# Minibinder variants against a Myroides DUF4303 protein

The target was the DUF4303 domain-containing protein from Myroides.

Target sequence: MNWNDFQNKYQFEEVVYTLTKQSIEIVSKSAIKEERFCSFAFNCSAYNGYVLLSLDTDELNRARKFYPPDWTYEVVDDYIEELRELWGREYEPIEDEYFSIVENLDDQVLFENFTNGFLTSLRKVMARLERDKVLSTYLKTTTDVWTLVTEIDADEEEEERLLEVERQNI

Starting binder sequence: MTKLEKLEMLAQILKNAAITLDRTMQRKTLRIKENAPGSEVAKALESLHEGHAVVAIILFNAKKIVFKAIEEEEAKQ

Here is the predicted structure of the unmutated complex.
Amino acid sequence: MNWNDFQNKYQFEEVVYTLTKQSIEIVSKSAIKEERFCSFAFNCSAYNGYVLLSLDTDELNRARKFYPPDWTYEVVDDYIEELRELWGREYEPIEDEYFSIVENLDDQVLFENFTNGFLTSLRKVMARLERDKVLSTYLKTTTDVWTLVTEIDADEEEEERLLEVERQNI
Amino acid sequence: MTKLEKLEMLAQILKNAAITLDRTMQRKTLRIKENAPGSEVAKALESLHEGHAVVAIILFNAKKIVFKAIEEEEAKQ
Repeated sequence: MNWNDFQNKYQFEEVVYTLTKQSIEIVSKSAIKEERFCSFAFNCSAYNGYVLLSLDTDELNRARKFYPPDWTYEVVDDYIEELRELWGREYEPIEDEYFSIVENLDDQVLFENFTNGFLTSLRKVMARLERDKVLSTYLKTTTDVWTLVTEIDADEEEEERLLEVERQNI
Repeated sequence: MTKLEKLEMLAQILKNAAITLDRTMQRKTLRIKENAPGSEVAKALESLHEGHAVVAIILFNAKKIVFKAIEEEEAKQ
């Protein structure tokens, strides 16, 4: 199964978009609803297939904008149990199938194409969330919300460049 | 619990461990950048990050074994 087949079978981009929008709506009704958010990220792993939502409120800490572990809400699910339940129910079956495919891809080119497809799809979802103003519709935000799709040990400049490519294509 | 239910629980434990380790490694990367290159603190953090990367490979392979065992158990249905 290649990435196009996976995307068509699971509607990956639409599922992640919908779950993220639902998550932002849940945040807007939670104990943290009055926070002013400046940053939002998909903190993910193309090896494992997980997607975590990160939010930040400290707009003055410029050095950490590429490092969700230093953000106020590194993993929003840790603070809002309803989010953990939603993603566990709706995303975990997709995550498990993703991992089953990745762990069986022995060919380096096929592996890279599949994992790059995952990351590209997440960048498309982030660009769509920005276009649709999902964060500012439901949350208190700064004027220019910083957004990111990031993996462990990834090149910060390349991640920023690749997200900008998808912003230009949306 | 059935064998399949035990395997699914183990898979969940391994998935959670992999996420936790990845978050710890990301935090170490930030701490390394906060220190002078080549300092004793930066060297110690780099050594810990490398050790965690080895554990991440071990967790990936353990998760692979458990997923294959789940597939085999489901095929008995």

All structures and binding effects described here were inferred by computation, not observed in experiments.

## Step 1: K63F

The first edit replaced Lys63, on the binder's second helix, with phenylalanine. In the starting design, which served as the first incumbent, this lysine hydrogen-bonded to target Asn48 and rested against target Phe99.

The prediction was that K63F, if tested, should come out far behind the incumbent. The variant could not be placed on the target with confidence, so its contacts were unknown. A phenyl ring cannot supply the hydrogen bond to Asn48, and that loss may have outweighed anything the ring offered Phe99. The edit was dropped.

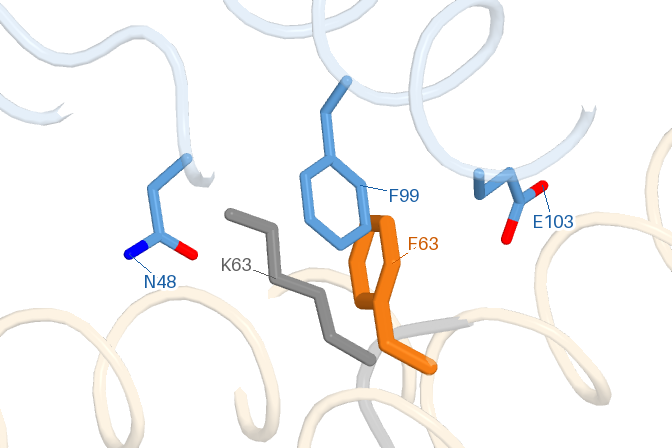
K63F, with the old side chain in gray, the new one in orange, and target Asn48, Phe99 and Glu103 in blue. In every panel, a dashed line is a polar contact in that particular model; the text follows the consensus of the predictions, so the two can differ.

## Step 2: M25V

Met25, on the binder's first helix, lay against target Ile152. This step shortened it to valine.

With M25V made, the binder was expected to bind the target far worse. No reliable arrangement of the complex emerged. Valine is hydrophobic like methionine, but it may have been too short to reach Ile152. It also branches next to the backbone, a shape that helices accommodate less readily. Met25 was kept.

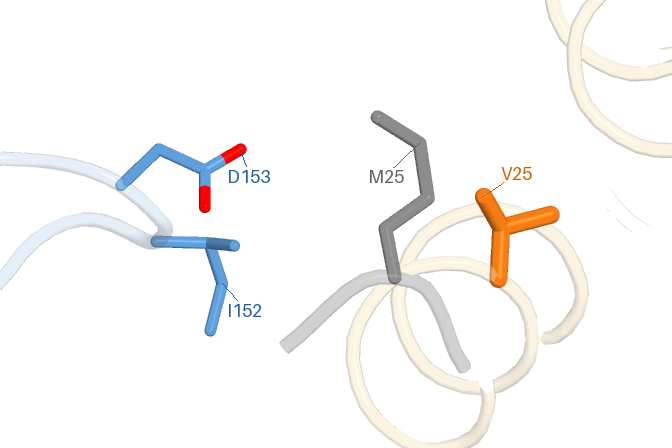
M25V, shown with target Ile152 and Asp153.

## Step 3: K6Q

Lys6, near the beginning of the binder's first helix, had no consistent contact with the target. It was changed to glutamine, which is polar but uncharged.

The binder bearing K6Q was predicted to engage the target more tightly than the incumbent did. Gln6 found no lasting partner on the target either, so the contacts did not explain the gain. One possibility is that removing a positive charge near the amino end of the helix suited the helix dipole. K6Q was carried forward.

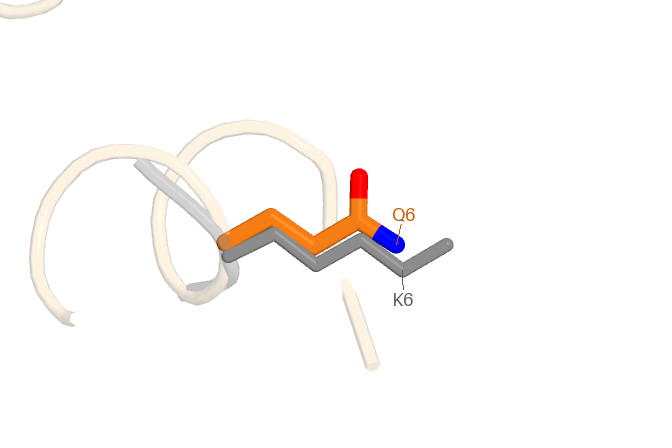
K6Q, with no target residue near enough to be drawn.

## Step 4: K33E

Binder Lys33, on the first helix, leaned on target Tyr67, hydrogen-bonded to it, and formed a salt bridge with target Glu156. The edit to glutamate reversed its charge.

With K33E engineered in, the target was expected to find the binder a looser partner. Glu33 held none of the lysine's contacts and made no steady ones of its own. A carboxylate would be repelled by Glu156, which probably turned the side chain away from Tyr67 as well. The incumbent kept Lys33.

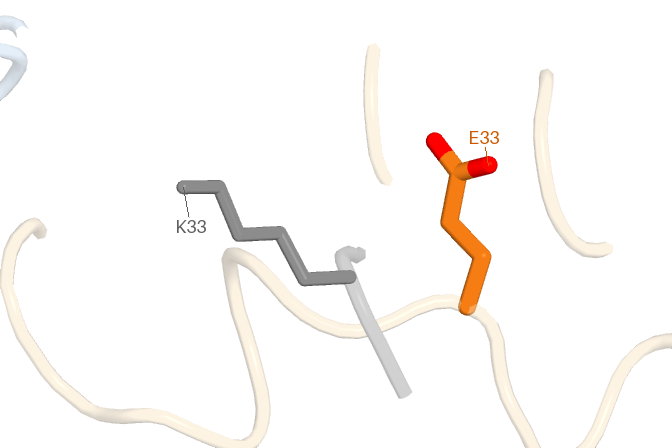
K33E, with the old binder superimposed on the new pose and no target residue close enough to appear.

## Step 5: A18G

Ala18, on the binder's first helix, only grazed target Asn48. Changing it to glycine removed its methyl group.

In a test, A18G was forecast to finish far behind the incumbent. The variant had no dependable binding pose. So faint a contact seemed too little to account for so large a loss. More likely the first helix suffered, since alanine strongly favors helical structure and glycine makes a backbone more flexible. The edit was set aside.

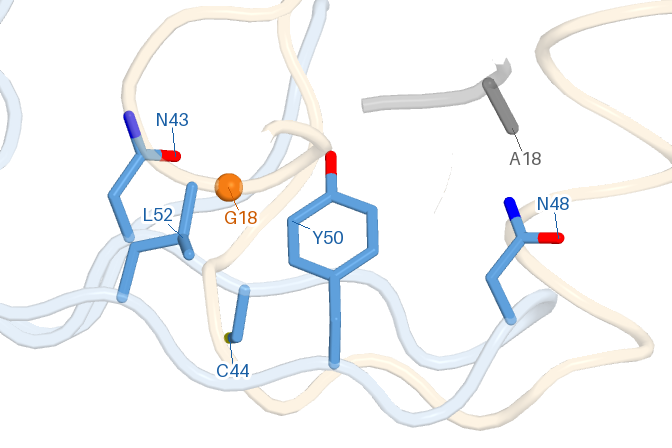
A18G, with the variant superimposed on the earlier design's pose beside target Asn43, Cys44, Asn48, Tyr50 and Leu52.

## Step 6: K28L

Binder Lys28 sat on the first helix without any sustained contact with the target. This step exchanged it for the nonpolar leucine.

Making K28L was predicted to improve binding. Leu28 itself stayed out of the interface, but elsewhere on the helix binder Ile19 now met target Leu52, and binder Asp22 met target Ile152. Leucine may have steadied the helix or adjusted how it sat against the rest of the binder, bringing it closer to these hydrophobic target residues. K28L joined K6Q in the incumbent.

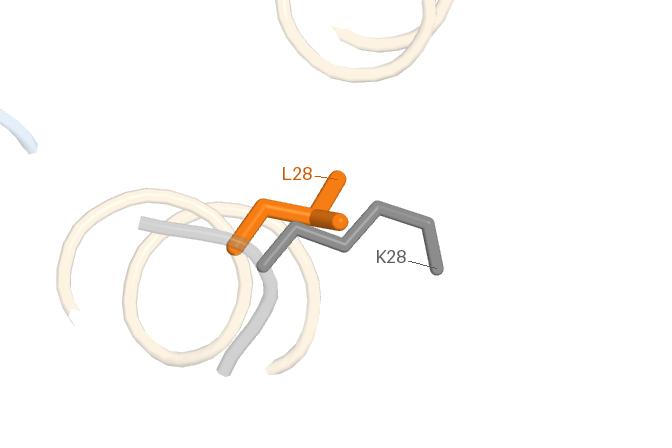
K28L, with no target residue within drawing range.

## Step 7: L21N

Leu21, also on the binder's first helix, made no persistent contact with the target. It was replaced with the polar asparagine.

As modelled, the binder bearing L21N engaged the target more tightly than the incumbent did. Asn21 likewise had no regular partner across the interface, and the contacts offered no reason for the improvement. The edit was retained alongside K6Q and K28L.

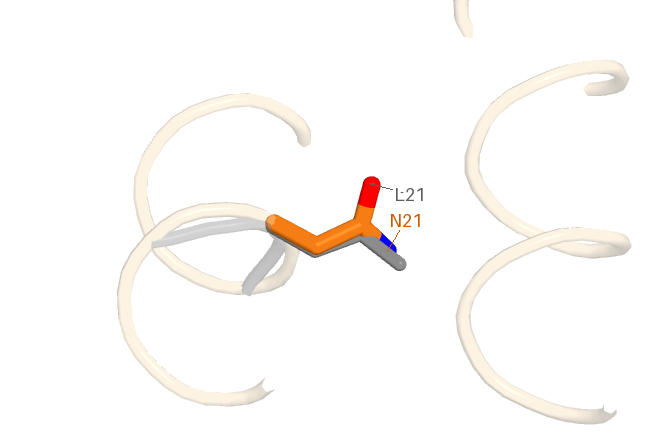
L21N, at a position too far from the target for any of its residues to be shown.

## Step 8: R23L

Binder Arg23, on the first helix, lay along target Glu74 and Val75 and formed salt bridges with target Glu74 and Asp78. The edit substituted leucine, which is shorter and uncharged.

Once R23L was built in, the target was predicted to find the binder a tighter partner. Leu23 gave up the arginine's contacts and settled against target Pro69, while binder Thr29 lost its hydrogen bond to target Asp153. Exposed salt bridges often contribute little because water competes for the charges, so covering the nonpolar proline ring may have been worth more. R23L became part of the incumbent.

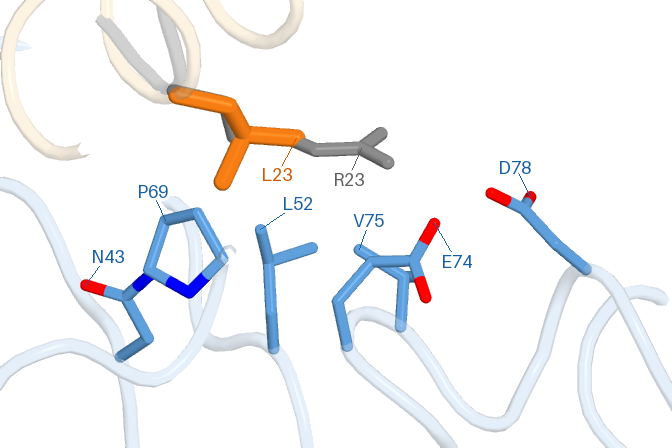
R23L among target Asn43, Leu52, Pro69, Glu74, Val75 and Asp78.

## Step 9: Q26Y

Gln26, on the binder's first helix, hydrogen-bonded to target Asn43 and touched target Pro69 and Ile152. This step enlarged it to tyrosine.

If tested, Q26Y was expected to come out behind the incumbent. Tyr26 spread across target Tyr67, Pro68, Pro69, Thr150, Glu151 and Ile152, and hydrogen-bonded to Thr150 instead of Asn43. Its binder neighbors shifted: Leu23 moved from target Pro69 to Leu52, Thr29 left target Tyr67 and regained its bond to Asp153, and Leu30 parted from target Arg64. The ring's broader footprint apparently did not repay the lost Asn43 bond and the disturbed packing around it. Gln26 stayed.

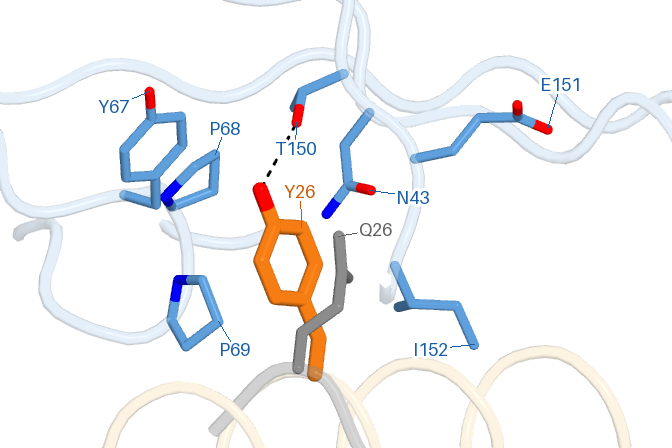
Q26Y, surrounded by target Asn43, Tyr67, Pro68, Pro69, Thr150, Glu151 and Ile152.

## Step 10: L30D

Binder Leu30, on the first helix, nestled against target Arg64, Tyr67 and Asp70. It was changed to the negatively charged aspartate.

With L30D made, the binder was computed to bind worse. Asp30 still touched Arg64 and Tyr67 and formed a salt bridge with the arginine, but it sat close to the like-charged Asp70. Target Arg64 also paired with binder Glu34 while coming near the positive binder Arg31, and binder Leu23 reached target Glu74. The repulsions and the loss of leucine's nonpolar surface probably cost more than the new salt bridges returned. The edit was not kept.

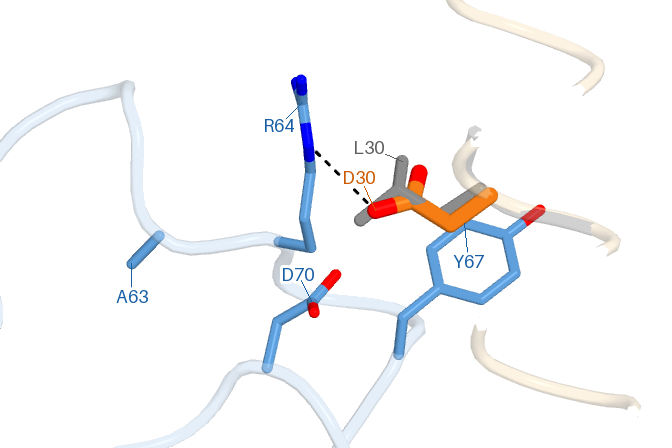
L30D next to target Ala63, Arg64, Tyr67 and Asp70.

## Step 11: K63F

K63F was applied again, now to the incumbent carrying K6Q, L21N, R23L and K28L. Binder Lys63 still hydrogen-bonded to target Asn48 and lay against target Phe99.

The binder bearing K63F was predicted to engage the target less tightly than the incumbent did. This time a pose could be examined, in which Phe63 kept the Phe99 contact but lacked the bond to Asn48. Binder Phe60 shifted from target Glu103 to Asn48, binder Ile19 left target Leu52, and binder His49 lost its bond to target Asp153. Binder Lys15 gained a salt bridge with target Glu95, and binder Lys64 reached Phe99. The losses in both backgrounds suggested that lysine's polar tip mattered here. The incumbent stood.

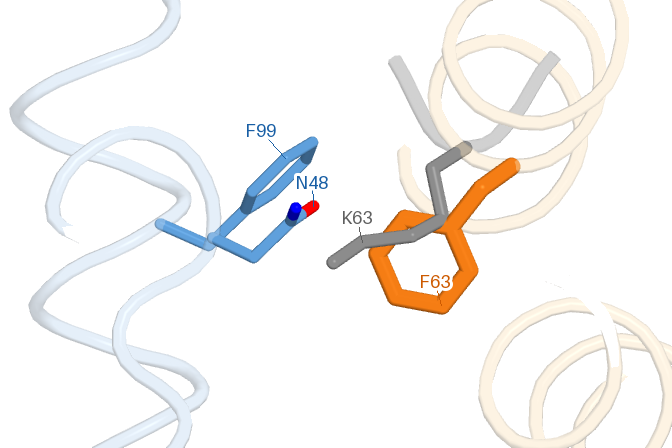
K63F, viewed with target Asn48 and Phe99.

## Step 12: H49R

His49, on the binder's second helix, hydrogen-bonded to target Asp153. The edit introduced the longer, positively charged arginine.

With H49R engineered in, the target was expected to find the binder an essentially unchanged partner. Arg49 only brushed Asp153, and binder Asp22 slipped away from target Ile152. Despite the opposite charges, no salt bridge formed, and the histidine's hydrogen bond seemed to have been worth little. His49 was left in place.

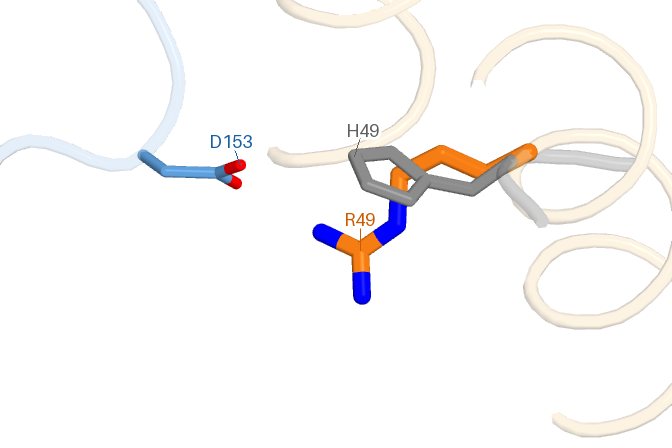
H49R beside target Asp153.

## Step 13: F60W

Binder Phe60, on the second helix, pressed against target Tyr47, Phe99 and Glu103. This step swapped it for the larger tryptophan.

The expectation was that F60W, if tested, should come out roughly level with the incumbent. Trp60 kept the same neighbors and added a hydrogen bond to the backbone of Tyr47. There appeared to be room for the bigger ring, but the new bond may only have replaced one to water. The edit was not adopted.

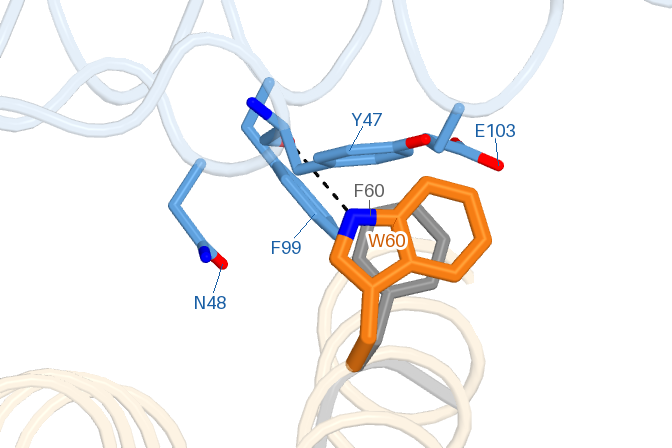
F60W, shown with target Tyr47, Asn48, Phe99 and Glu103.

## Step 14: F67Y

Phe67, farther along the binder's second helix, rested on target Asp96 and Phe99. Changing it to tyrosine added a hydroxyl group to the ring.

With F67Y made, the binder was predicted to bind about equally well. The new tyrosine preserved the ring's contacts and hydrogen-bonded to Asp96. Stripping water from a hydroxyl and a carboxylate has a price, which plausibly cancelled the benefit of pairing them. The incumbent retained Phe67.

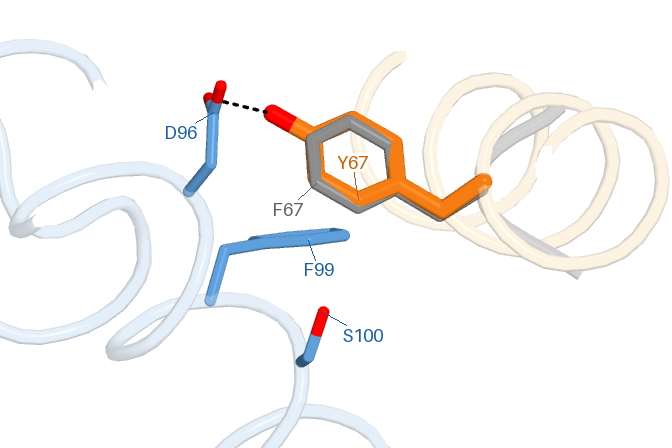
F67Y alongside target Asp96, Phe99 and Ser100.

## Step 15: F60L

This step returned to binder Phe60, whose ring touched target Tyr47, Phe99 and Glu103, and replaced it with the smaller, nonaromatic leucine.

By prediction, the binder bearing F60L engaged the target about as tightly as the incumbent did. Leu60 stayed against Tyr47 and Phe99 but no longer reached Glu103, and binder Lys33 gained a packing contact with target Tyr67. Neither an aromatic ring at this position nor its contact with Glu103 seemed essential. The incumbent was unchanged.

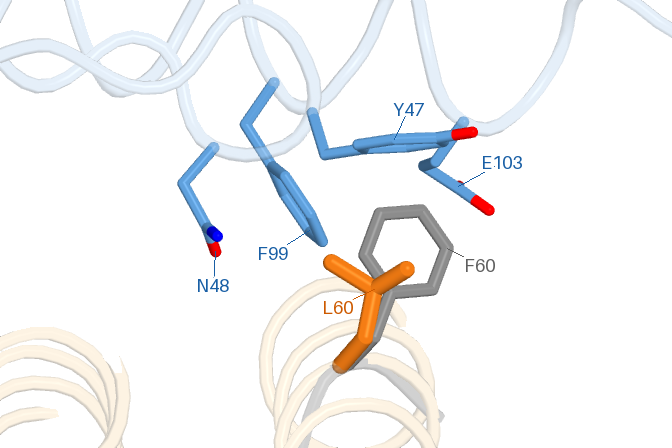
F60L near target Tyr47, Asn48, Phe99 and Glu103.

## Step 16: F60R

Binder Phe60 was next changed to arginine, putting a charged side chain where the ring had met target Tyr47, Phe99 and Glu103.

With F60R built in, the target was predicted to find the binder much the same partner as before. Arg60 lay along target Tyr47 and Asn48, while binder Lys64 picked up Phe99 and hydrogen-bonded to the backbone of Glu103. The lysine may have covered what the arginine vacated. Together with the tryptophan and leucine variants, this pointed to a tolerant position where every side chain tried could reach Tyr47. Phe60 remained.

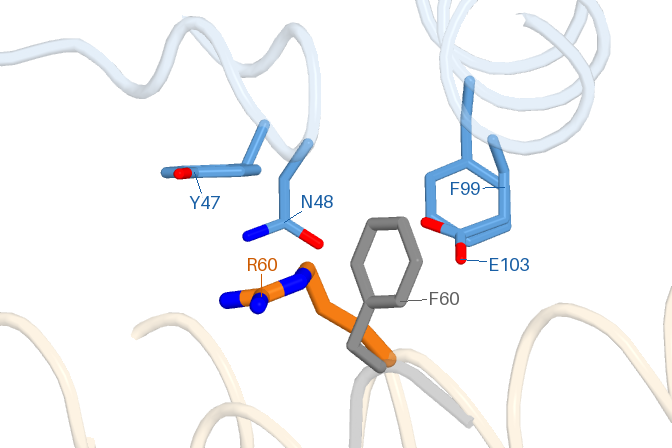
F60R, drawn with target Tyr47, Asn48, Phe99 and Glu103.

## Step 17: L23P

Leu23, introduced into the binder's first helix in step 8, sat against target Pro69. The edit turned it into proline.

Put to a test, L23P was expected to trail the incumbent. Pro23 still touched Pro69, but binder Leu30, two turns along, lost contact with target Asp70. Proline lacks the amide hydrogen needed for helical hydrogen bonding, so it probably distorted the helix even though the local contact survived. Leu23 was kept.

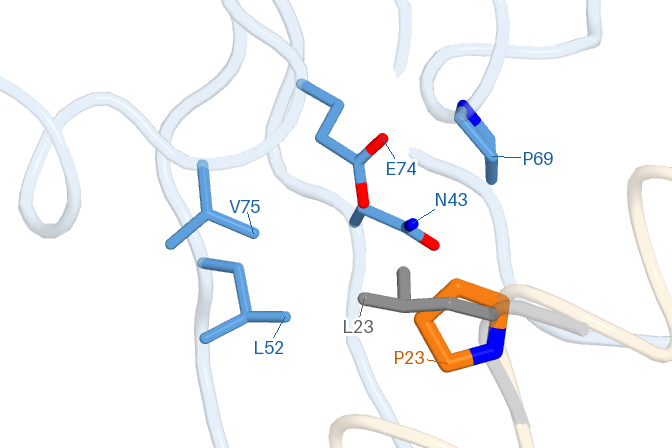
L23P among target Asn43, Leu52, Pro69, Glu74 and Val75.

## Step 18: M25L

Binder Met25 still lay against target Ile152. This step replaced it with leucine.

With M25L made, the binder was computed to bind about as well as the incumbent. Leu25 maintained the contact with Ile152. Leucine reaches farther than the valine of step 2 and suits a helix better, and either property could explain why it stood in for methionine when valine did not. The edit was not carried forward.

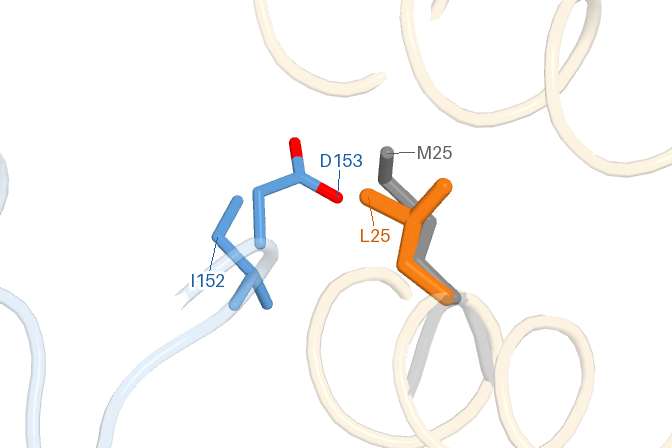
M25L beside target Ile152 and Asp153.

## The final design

The best design overall was the incumbent established in step 8, carrying K6Q, L21N, R23L and K28L. It was predicted to bind far better than the starting design, and its interface was modelled with confidence.

Final binder sequence: MTKLEQLEMLAQILKNAAITNDLTMQRLTLRIKENAPGSEVAKALESLHEGHAVVAIILFNAKKIVFKAIEEEEAKQ

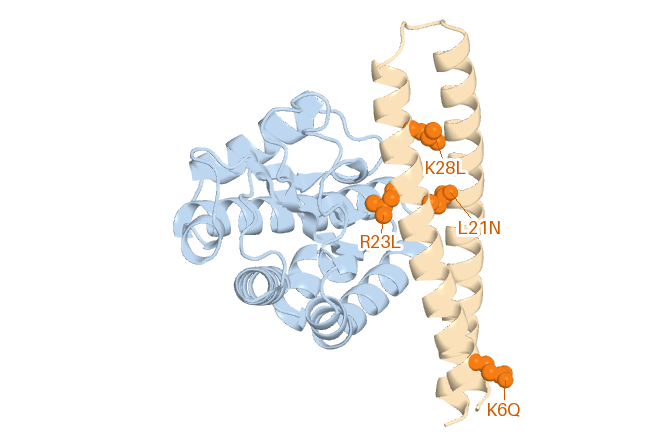
The whole final complex, with the target in pale blue, the binder in pale orange, and the side chains that differ from the start as orange spheres.

## What this target wanted from a binder

The predictions favored an undistorted first helix that brought nonpolar side chains to the target's hydrophobic spots: leucine at binder position 23 for target Pro69, methionine or leucine at 25 for target Ile152, and leucine at 30 beside target Tyr67. They also favored particular polar partners: glutamine at 26 for target Asn43, lysine at 33 for target Tyr67 and Glu156, and, on the second helix, lysine at 63 for target Asn48. Binder Lys15 paired with target Glu92 and Asp96, and binder Ile19 and Asp22 met target Tyr50, but these positions were never varied.

Other second-helix positions were more forgiving. Predicted binding held with phenylalanine, tryptophan, leucine or arginine at 60, phenylalanine or tyrosine at 67, and histidine or arginine at 49, and the added hydrogen bonds at 60 and 67 brought no clear gain. Away from the interface, binder Gln6, Asn21 and Leu28 were preferred, for reasons that remained uncertain.

The predictions argued against glycine at binder position 18, proline at 23 and valine at 25, all less suited to a helix than the residues they replaced. They also disfavored acidic side chains at 30 and 33, near target Asp70 and Glu156, and aromatic rings at 26 and 63 that gave up the hydrogen bonds to target Asn43 and Asn48.